The target was an envelope glycoprotein from Clostridium, possibly a single domain of it.

Target sequence: MNGRYLINLIESYCNKNGNDINKVYEKLGTYYQDSYGTNIVMEMEEKGQHDIVHYLENKGQGFIDRYVALFNQYKNELK

Starting nanobody, numbered sequentially along the chain: EVQLVESGGRLVRTGGSLRLSCAASGFTSNTLYVGWFRQAPGKEREVVAAIFVSGGSTWHADFVKGRFTISRDNAKNTVYLQMNSLKPEDTAVYYCAAVVLGGRTRLEDYWGQGTQVTVSS

Computed backbone of the complex, before any changes:
Amino acid sequence: MNGRYLINLIESYCNKNGNDINKVYEKLGTYYQDSYGTNIVMEMEEKGQHDIVHYLENKGQGFIDRYVALFNQYKNELK
Amino acid sequence: EVQLVESGGRLVRTGGSLRLSCAASGFTSNTLYVGWFRQAPGKEREVVAAIFVSGGSTWHADFVKGRFTISRDNAKNTVYLQMNSLKPEDTAVYYCAAVVLGGRTRLEDYWGQGTQVTVSS
């Protein structure tokens, strides 16, 4: 639900601007880690989880809201 | 197809150092990172360190920070794990893995065969 919204935002941004989605995931993970001490992809790996949308939805809205805020903040700087 | 071959595992004493190598080939454009993992007998496999393919940023698990360093030589398609200040609890089979963003949202892991590291007291 809300996790898919975040993934759709990232994919739409990358499609519109021609960005490498792996690089966007890498950058967002780094920004989140700098701010909050965790990296979603590495946290998933530590927990043996493989579905990004399912993982985000299980973490809850606060986690997703932080990621959406970071995406919106840095998306404007990448324009 | 992704292929990964680890090497360099051996017996070392506590406090010693060791460098593992992972020869990697067949990366696709959707390879997100290459990681080192380990599995001790009777324990679950755990991620130790990762290096992201696109931008080269690195990540290290808290239990190895300051002791282990992941790096990459792009010319040789080789990823390294430099292990310093080794402890007996670092004893494990170490695996190199490529993690691919398959489809839109699924992470898929492709594993090497593993190399044994044994740290004696």

Every structure and outcome here was predicted, and none rests on a measurement.

## Design 1

By the model's reckoning, the variant with Leu32 to Tyr and Tyr33 to His was about as good a binder as the starting design, which stayed the incumbent. In CDR1, Leu32 had packed against the target's Asn22 and Val41, whereas Tyr32 only grazed its Glu26. His33 kept the contacts with target Val41 and Met42 but lost the hydrogen bond to Glu45. New contacts, including a bond from binder Thr105 to target Asp51, may have compensated.

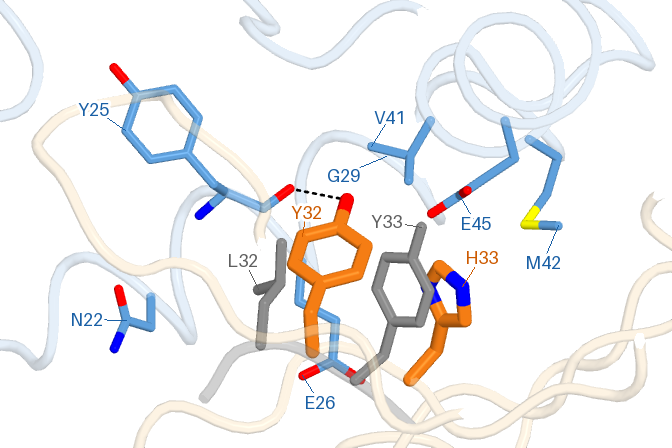
Leu32 to Tyr and Tyr33 to His, with old side chains gray, new ones orange, and target residues including Asn22, Val41 and Glu45 blue. Only one of the repeated predictions is pictured each time, with dashes for its possible hydrogen bonds; some don't hold up in repeat predictions, and the text doesn't count them.

## Design 2

Consider Leu32 to Thr with Arg106 to Glu, which tended to leave predicted binding alone and was not kept. Thr32 traded leucine's packing for a hydrogen bond to target Asn22, plausibly an even exchange. Binder residue 106 only skimmed target His50 before and after, so its charge may have mattered little.

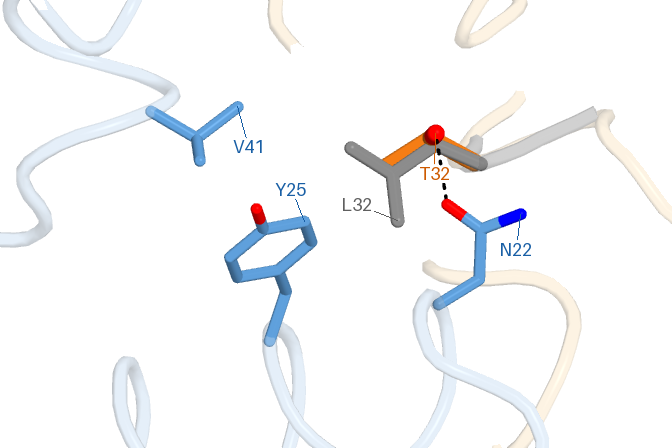
Leu32 to Thr beside target Asn22, Tyr25 and Val41.

## Design 3

Trp59 to His with Thr105 to Asp was expected to weaken binding. Trp59 had rested on target Met42 and Glu46, while Thr105 lay against target Ile7 and Val53 and bonded backbone to backbone with Ile52. The variant could not be placed reliably. Either a smaller ring or a charge among nonpolar neighbours could have been responsible.

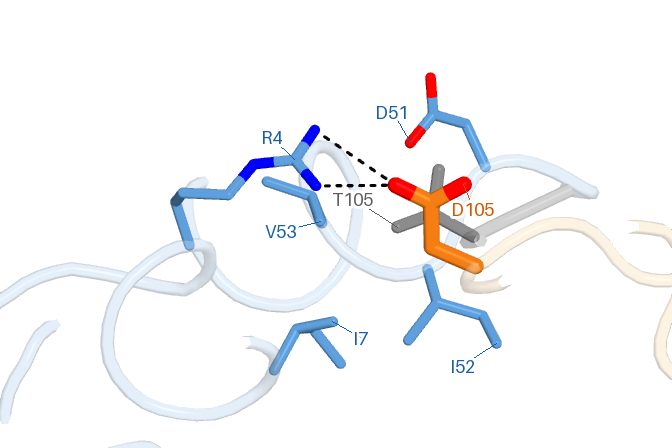
Thr105 to Asp near target Ile7, Asp51, Ile52 and Val53.

## Design 4

Thr31 to Ala: a better predicted binder, and the new incumbent. This CDR1 residue only brushed target Asn22 in either form, so the contacts did not explain the gain.

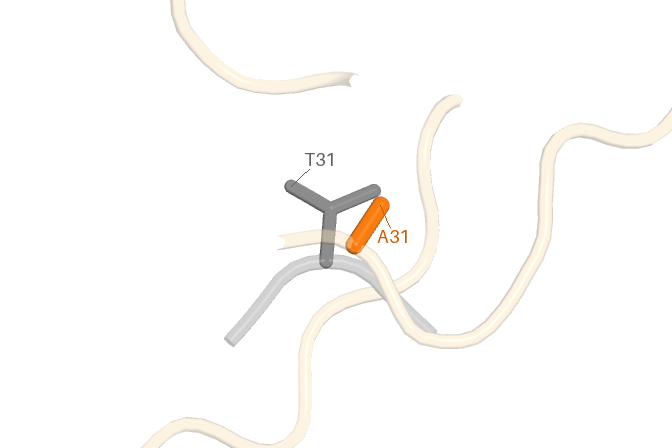
Thr31 to Ala, with no target residue near enough to draw.

## Design 5

As for Ser54 to Met, the binder ended up binding worse than the incumbent in the prediction. Met54 retained serine's contact with target Lys23 and added packing against Glu26, but its CDR2 neighbours Gly56 and Ser57 lost their hydrogen bonds to that glutamate. The longer side chain may have nudged the loop out of place.

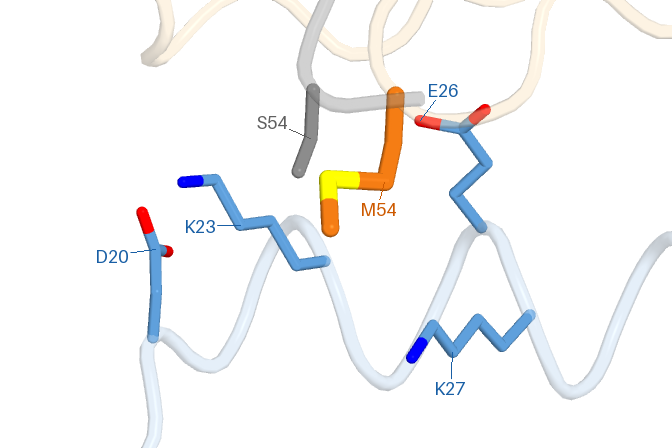
Ser54 to Met among target Asp20, Lys23, Glu26 and Lys27.

## Design 6

By the model's reckoning, the Gly56 to Val variant was a far weaker binder than the incumbent. The glycine backbone had bonded to target Glu26. Valine made no lasting contact, and binder Gly55 and Ser57 lost their backbone bonds to Glu26 too. Glycine allows backbone angles that valine resists, and this turn probably needed them.

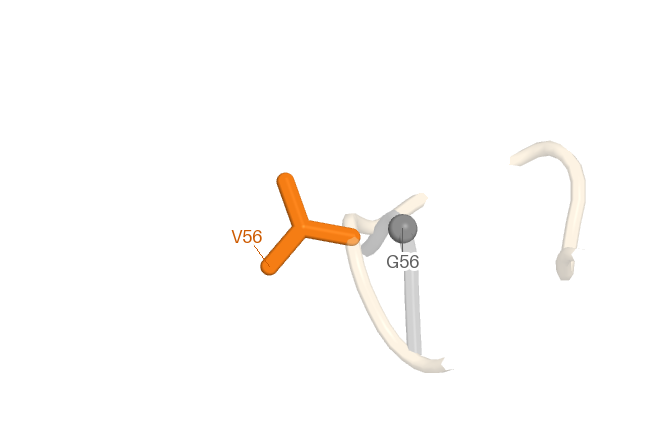
Gly56 to Val, with the old binder laid onto the new pose and no target residue close enough to show.

## Design 7

Consider Val100 to Ser, which tended to worsen computed binding. Val100 in CDR3 had no stable contact with the target, and serine scarcely reached its Asn22. Over in CDR2, Ser57 let go of target Glu26. The valine may have supported the arrangement of the loops from within the binder.

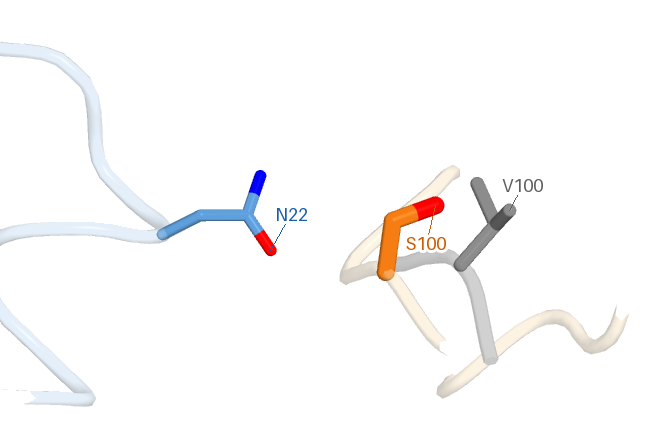
Val100 to Ser near target Asn22.

## Design 8

Leu32 to Pro with Asp109 to Asn was expected to weaken binding greatly. Pro32 sat against target Glu26 instead of Asn22 and Val41, and binder Gly55 and Gly56 lost their backbone bonds to Glu26. Asn109 removed a negative charge near target Glu45, but any benefit was outweighed, perhaps because proline distorted CDR1.

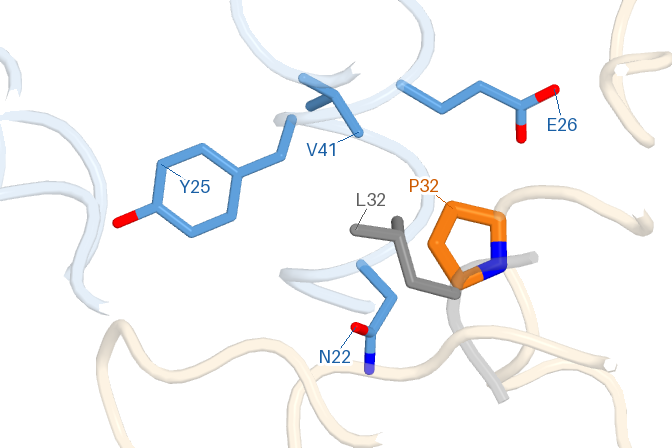
Leu32 to Pro with target Asn22, Tyr25, Glu26 and Val41.

## Design 9

Tyr33 to Trp with Gly56 to His: a far worse binder in the model. Trp33 still covered target Val41 and Met42, but leaned on Glu45 without tyrosine's hydrogen bond. His56 had no settled partner, and binder Ser57 detached from target Glu26. The resemblance to design 6 pointed to the missing glycine, though the tryptophan could have contributed.

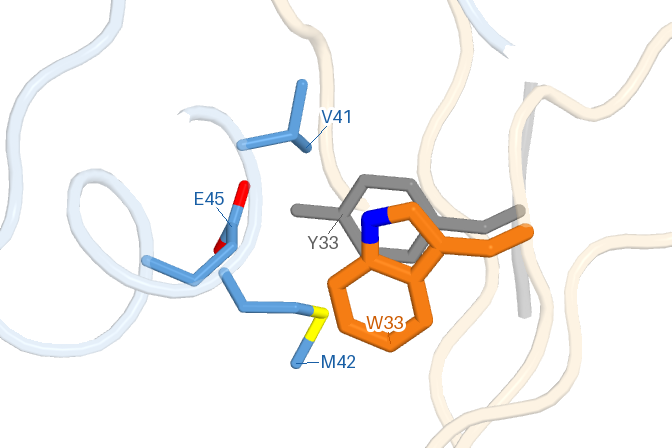
Tyr33 to Trp beside target Val41, Met42 and Glu45.

## Design 10

As for Trp59 to Arg, predicted binding ended up far worse than the incumbent's. No dependable pose emerged, so arginine's contacts were unknown. Tryptophan had laid a broad ring against target Met42 and Glu46, and a flexible, charged chain was probably a poor substitute even with a glutamate nearby.

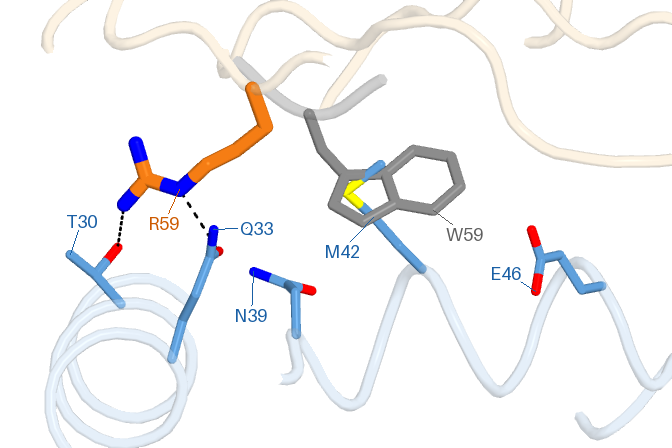
Trp59 to Arg near target Gln33, Asn39, Met42 and Glu46.

## Design 11

By the model's reckoning, the variant with Ser57 to Asp and Arg104 to Asn was a stronger binder than the incumbent, and it took over. Asp57 kept the backbone bond to target Glu26 and added a salt bridge to Lys27 and a hydrogen bond to Thr30, which may have offset having a like charge beside Glu26.

Asn104 gave up arginine's salt bridge to target Glu11 and bond to Asn8, but also escaped the repulsion from target Arg4. Neither mutation was tested alone, so the gain belonged to the pair.

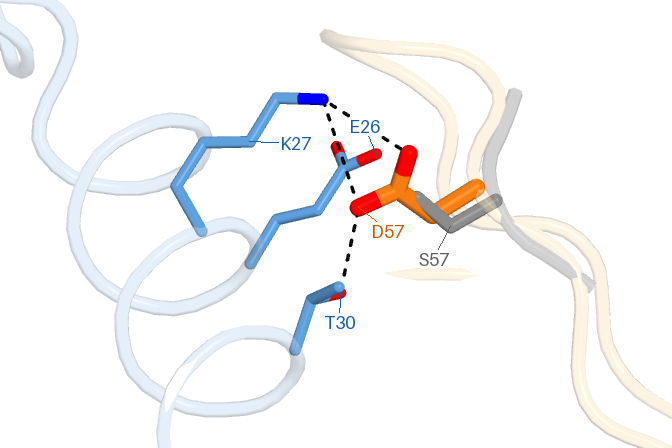
Ser57 to Asp with target Glu26, Lys27 and Thr30.

## Design 12

Consider Ser54 to Arg with Gly55 to Asp, which sharply worsened modelled binding. Arg54 engaged target Glu26 where serine had met Asp20 and Lys23. Asp55 replaced a backbone bond to Glu26 with a like charge beside it, and binder Asp57 lost its salt bridge to target Lys27. Bulk and repulsion may both have unsettled the loop.

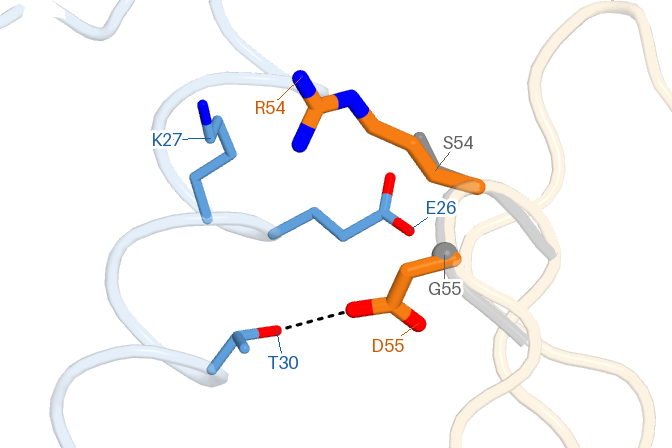
Ser54 to Arg and Gly55 to Asp near target Glu26, Lys27 and Thr30, with the old binder laid onto the new pose.

## Design 13

Leu32 to Val was expected to weaken binding severely. Leucine had reached target Asn22 and Val41, and the valine variant gave no trustworthy pose. Shortness or branching alone was an unconvincing explanation, since the similarly shaped threonine had been tolerated in design 2. That residue could hydrogen bond to Asn22, however, and sat in a different sequence background.

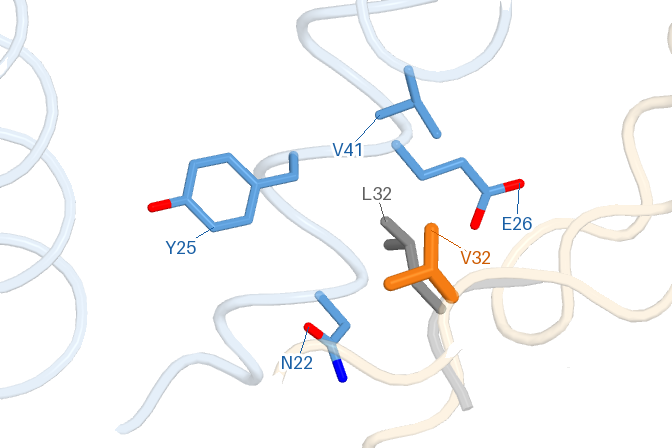
Leu32 to Val beside target Asn22, Tyr25, Glu26 and Val41.

## Design 14

Phe52 to Arg with Leu107 to His: a worse predicted binder. Arg52 formed a salt bridge with target Glu26 but lost the ring's packing against Met42. His107 kept the backbone bond to target His50 while moving from Ile52 to Val41. The binder shifted, and its Tyr33 no longer bonded to target Glu45. The new salt bridge apparently could not repay these changes.

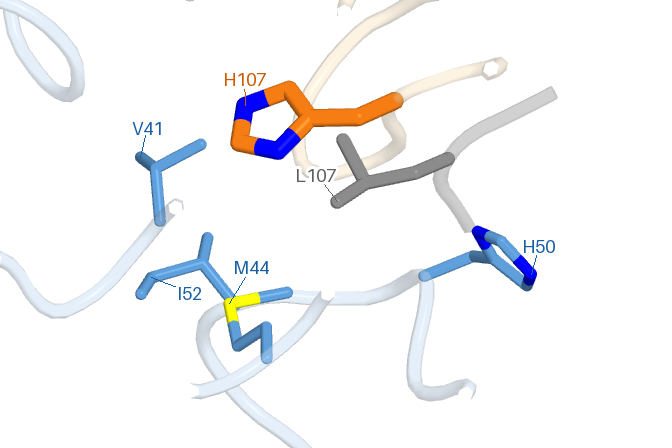
Leu107 to His among target Val41, Met44, His50 and Ile52.

## Design 15

As for Ser54 to Ala with Gly102 to Thr, the binder ended up with better predicted binding and became the incumbent. Ala54 stayed against target Lys23 without serine's bond to Asp20. Thr102, like the glycine, made no persistent contact, but nearby Asn104 now reached target Glu11 and Ile21. Threonine may have steadied CDR3, though its effect could not be separated from the alanine's.

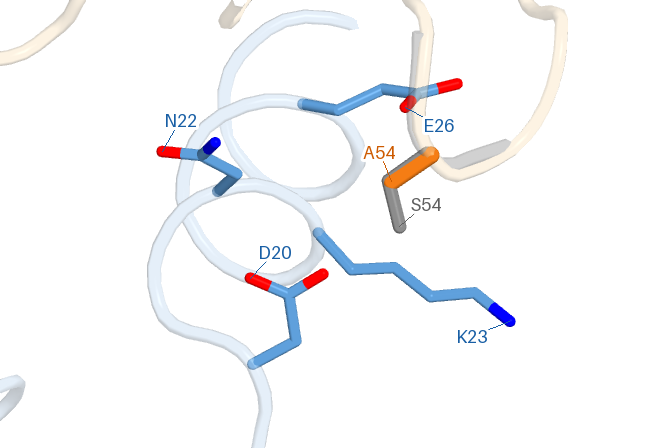
Ser54 to Ala with target Asp20, Asn22, Lys23 and Glu26.

## Design 16

By the model's reckoning, the variant with Phe52 to Trp and Asp109 to Tyr was a weaker binder than the incumbent. Trp52 kept target Glu26 and Val41 but lost Met42. Tyr109 removed a like charge and bonded to target Glu45 and His50, while binder Leu107 lost a backbone bond to His50. A poorer fit at position 52 may have outweighed the added contacts.

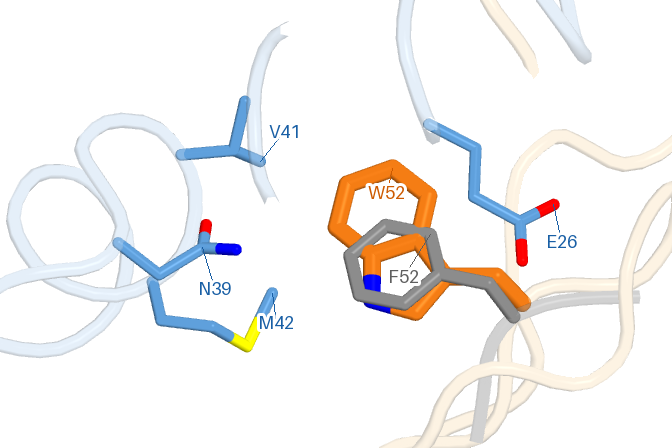
Phe52 to Trp near target Glu26, Asn39, Val41 and Met42.

## Design 17

Consider Phe52 to His with Asp109 to Gln, which made computed binding far worse. His52 held only target Glu26, leaving Val41 and Met42. Gln109 bonded to the target backbone at Met44 and Gln49, but binder Tyr33 lost its bond to target Glu45, and binder Asp57 its salt bridge to target Lys27. As in designs 14 and 16, losing the contact between residue 52 and Met42 was a plausible cause.

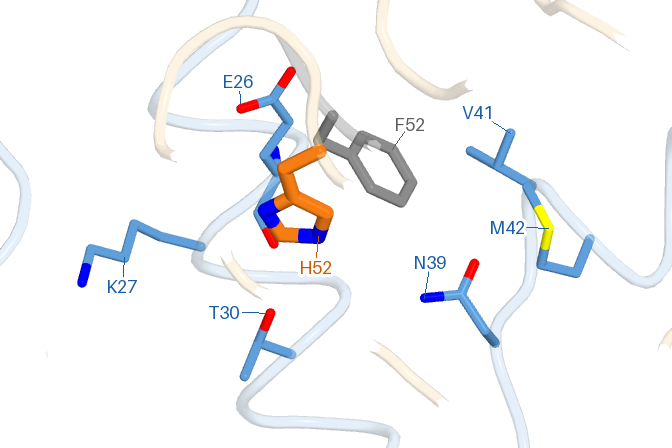
Phe52 to His with target residues including Glu26, Val41 and Met42.

## Design 18

Trp59 to Tyr with Gly103 to His was expected to leave binding about as it was, and the incumbent stayed. Tyr59 kept target Met42 and exchanged Glu46 for Gln33 and Asn39, suggesting that another large aromatic ring could serve here. Gly103 had hardly met target Glu11, and His103 found no regular partner.

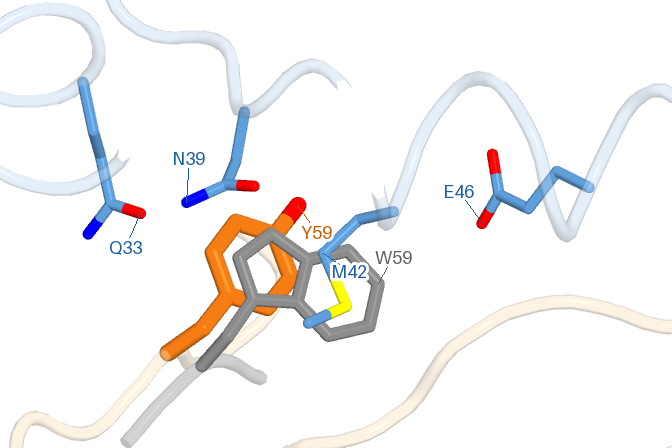
Trp59 to Tyr beside target Gln33, Asn39, Met42 and Glu46.

## The best design and what the target wants

Design 15 was the best overall, with a confidently modelled interface and far better predicted binding than the start. It carried Thr31 to Ala, Ser54 to Ala, Ser57 to Asp, Gly102 to Thr and Arg104 to Asn.

Final sequence: EVQLVESGGRLVRTGGSLRLSCAASGFTSNALYVGWFRQAPGKEREVVAAIFVAGGDTWHADFVKGRFTISRDNAKNTVYLQMNSLKPEDTAVYYCAAVVLTGNTRLEDYWGQGTQVTVSS

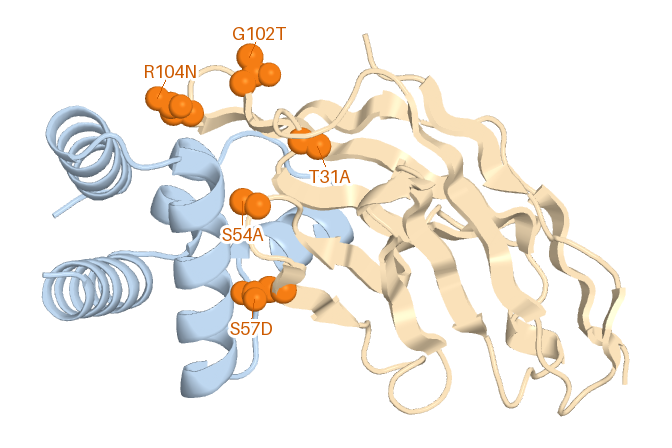
The final complex, with the target pale blue, the binder pale orange, and side chains that differ from the start as orange spheres.

The predictions favored aromatic side chains over the target's Val41 and Met42: Tyr33, which also bonded to target Glu45, Phe52, and Trp or possibly Tyr at 59. They also favored a compact CDR2 turn that offered its backbone to target Glu26, with a small residue at 54, glycines at 55 and 56, and Asp57 reaching target Lys27 and Thr30.

In CDR3, the favored design held the target backbone at Ile52 and His50 through Thr105 and Leu107, with Thr102 and Asn104 each supported only as half of a pair. In CDR1, Ala31 was preferred to threonine, and no variant improved on leucine at 32.

The clearest things to avoid, each predicted to hurt on its own, were Val at 32 or 56, Met at 54, Arg at 59 and Ser at 100. Every variant that replaced Phe52 or Asp109 also fared worse, though always alongside another mutation. New contacts generally did not pay when they came at the expense of the Met42 packing or the CDR2 bonds to target Glu26.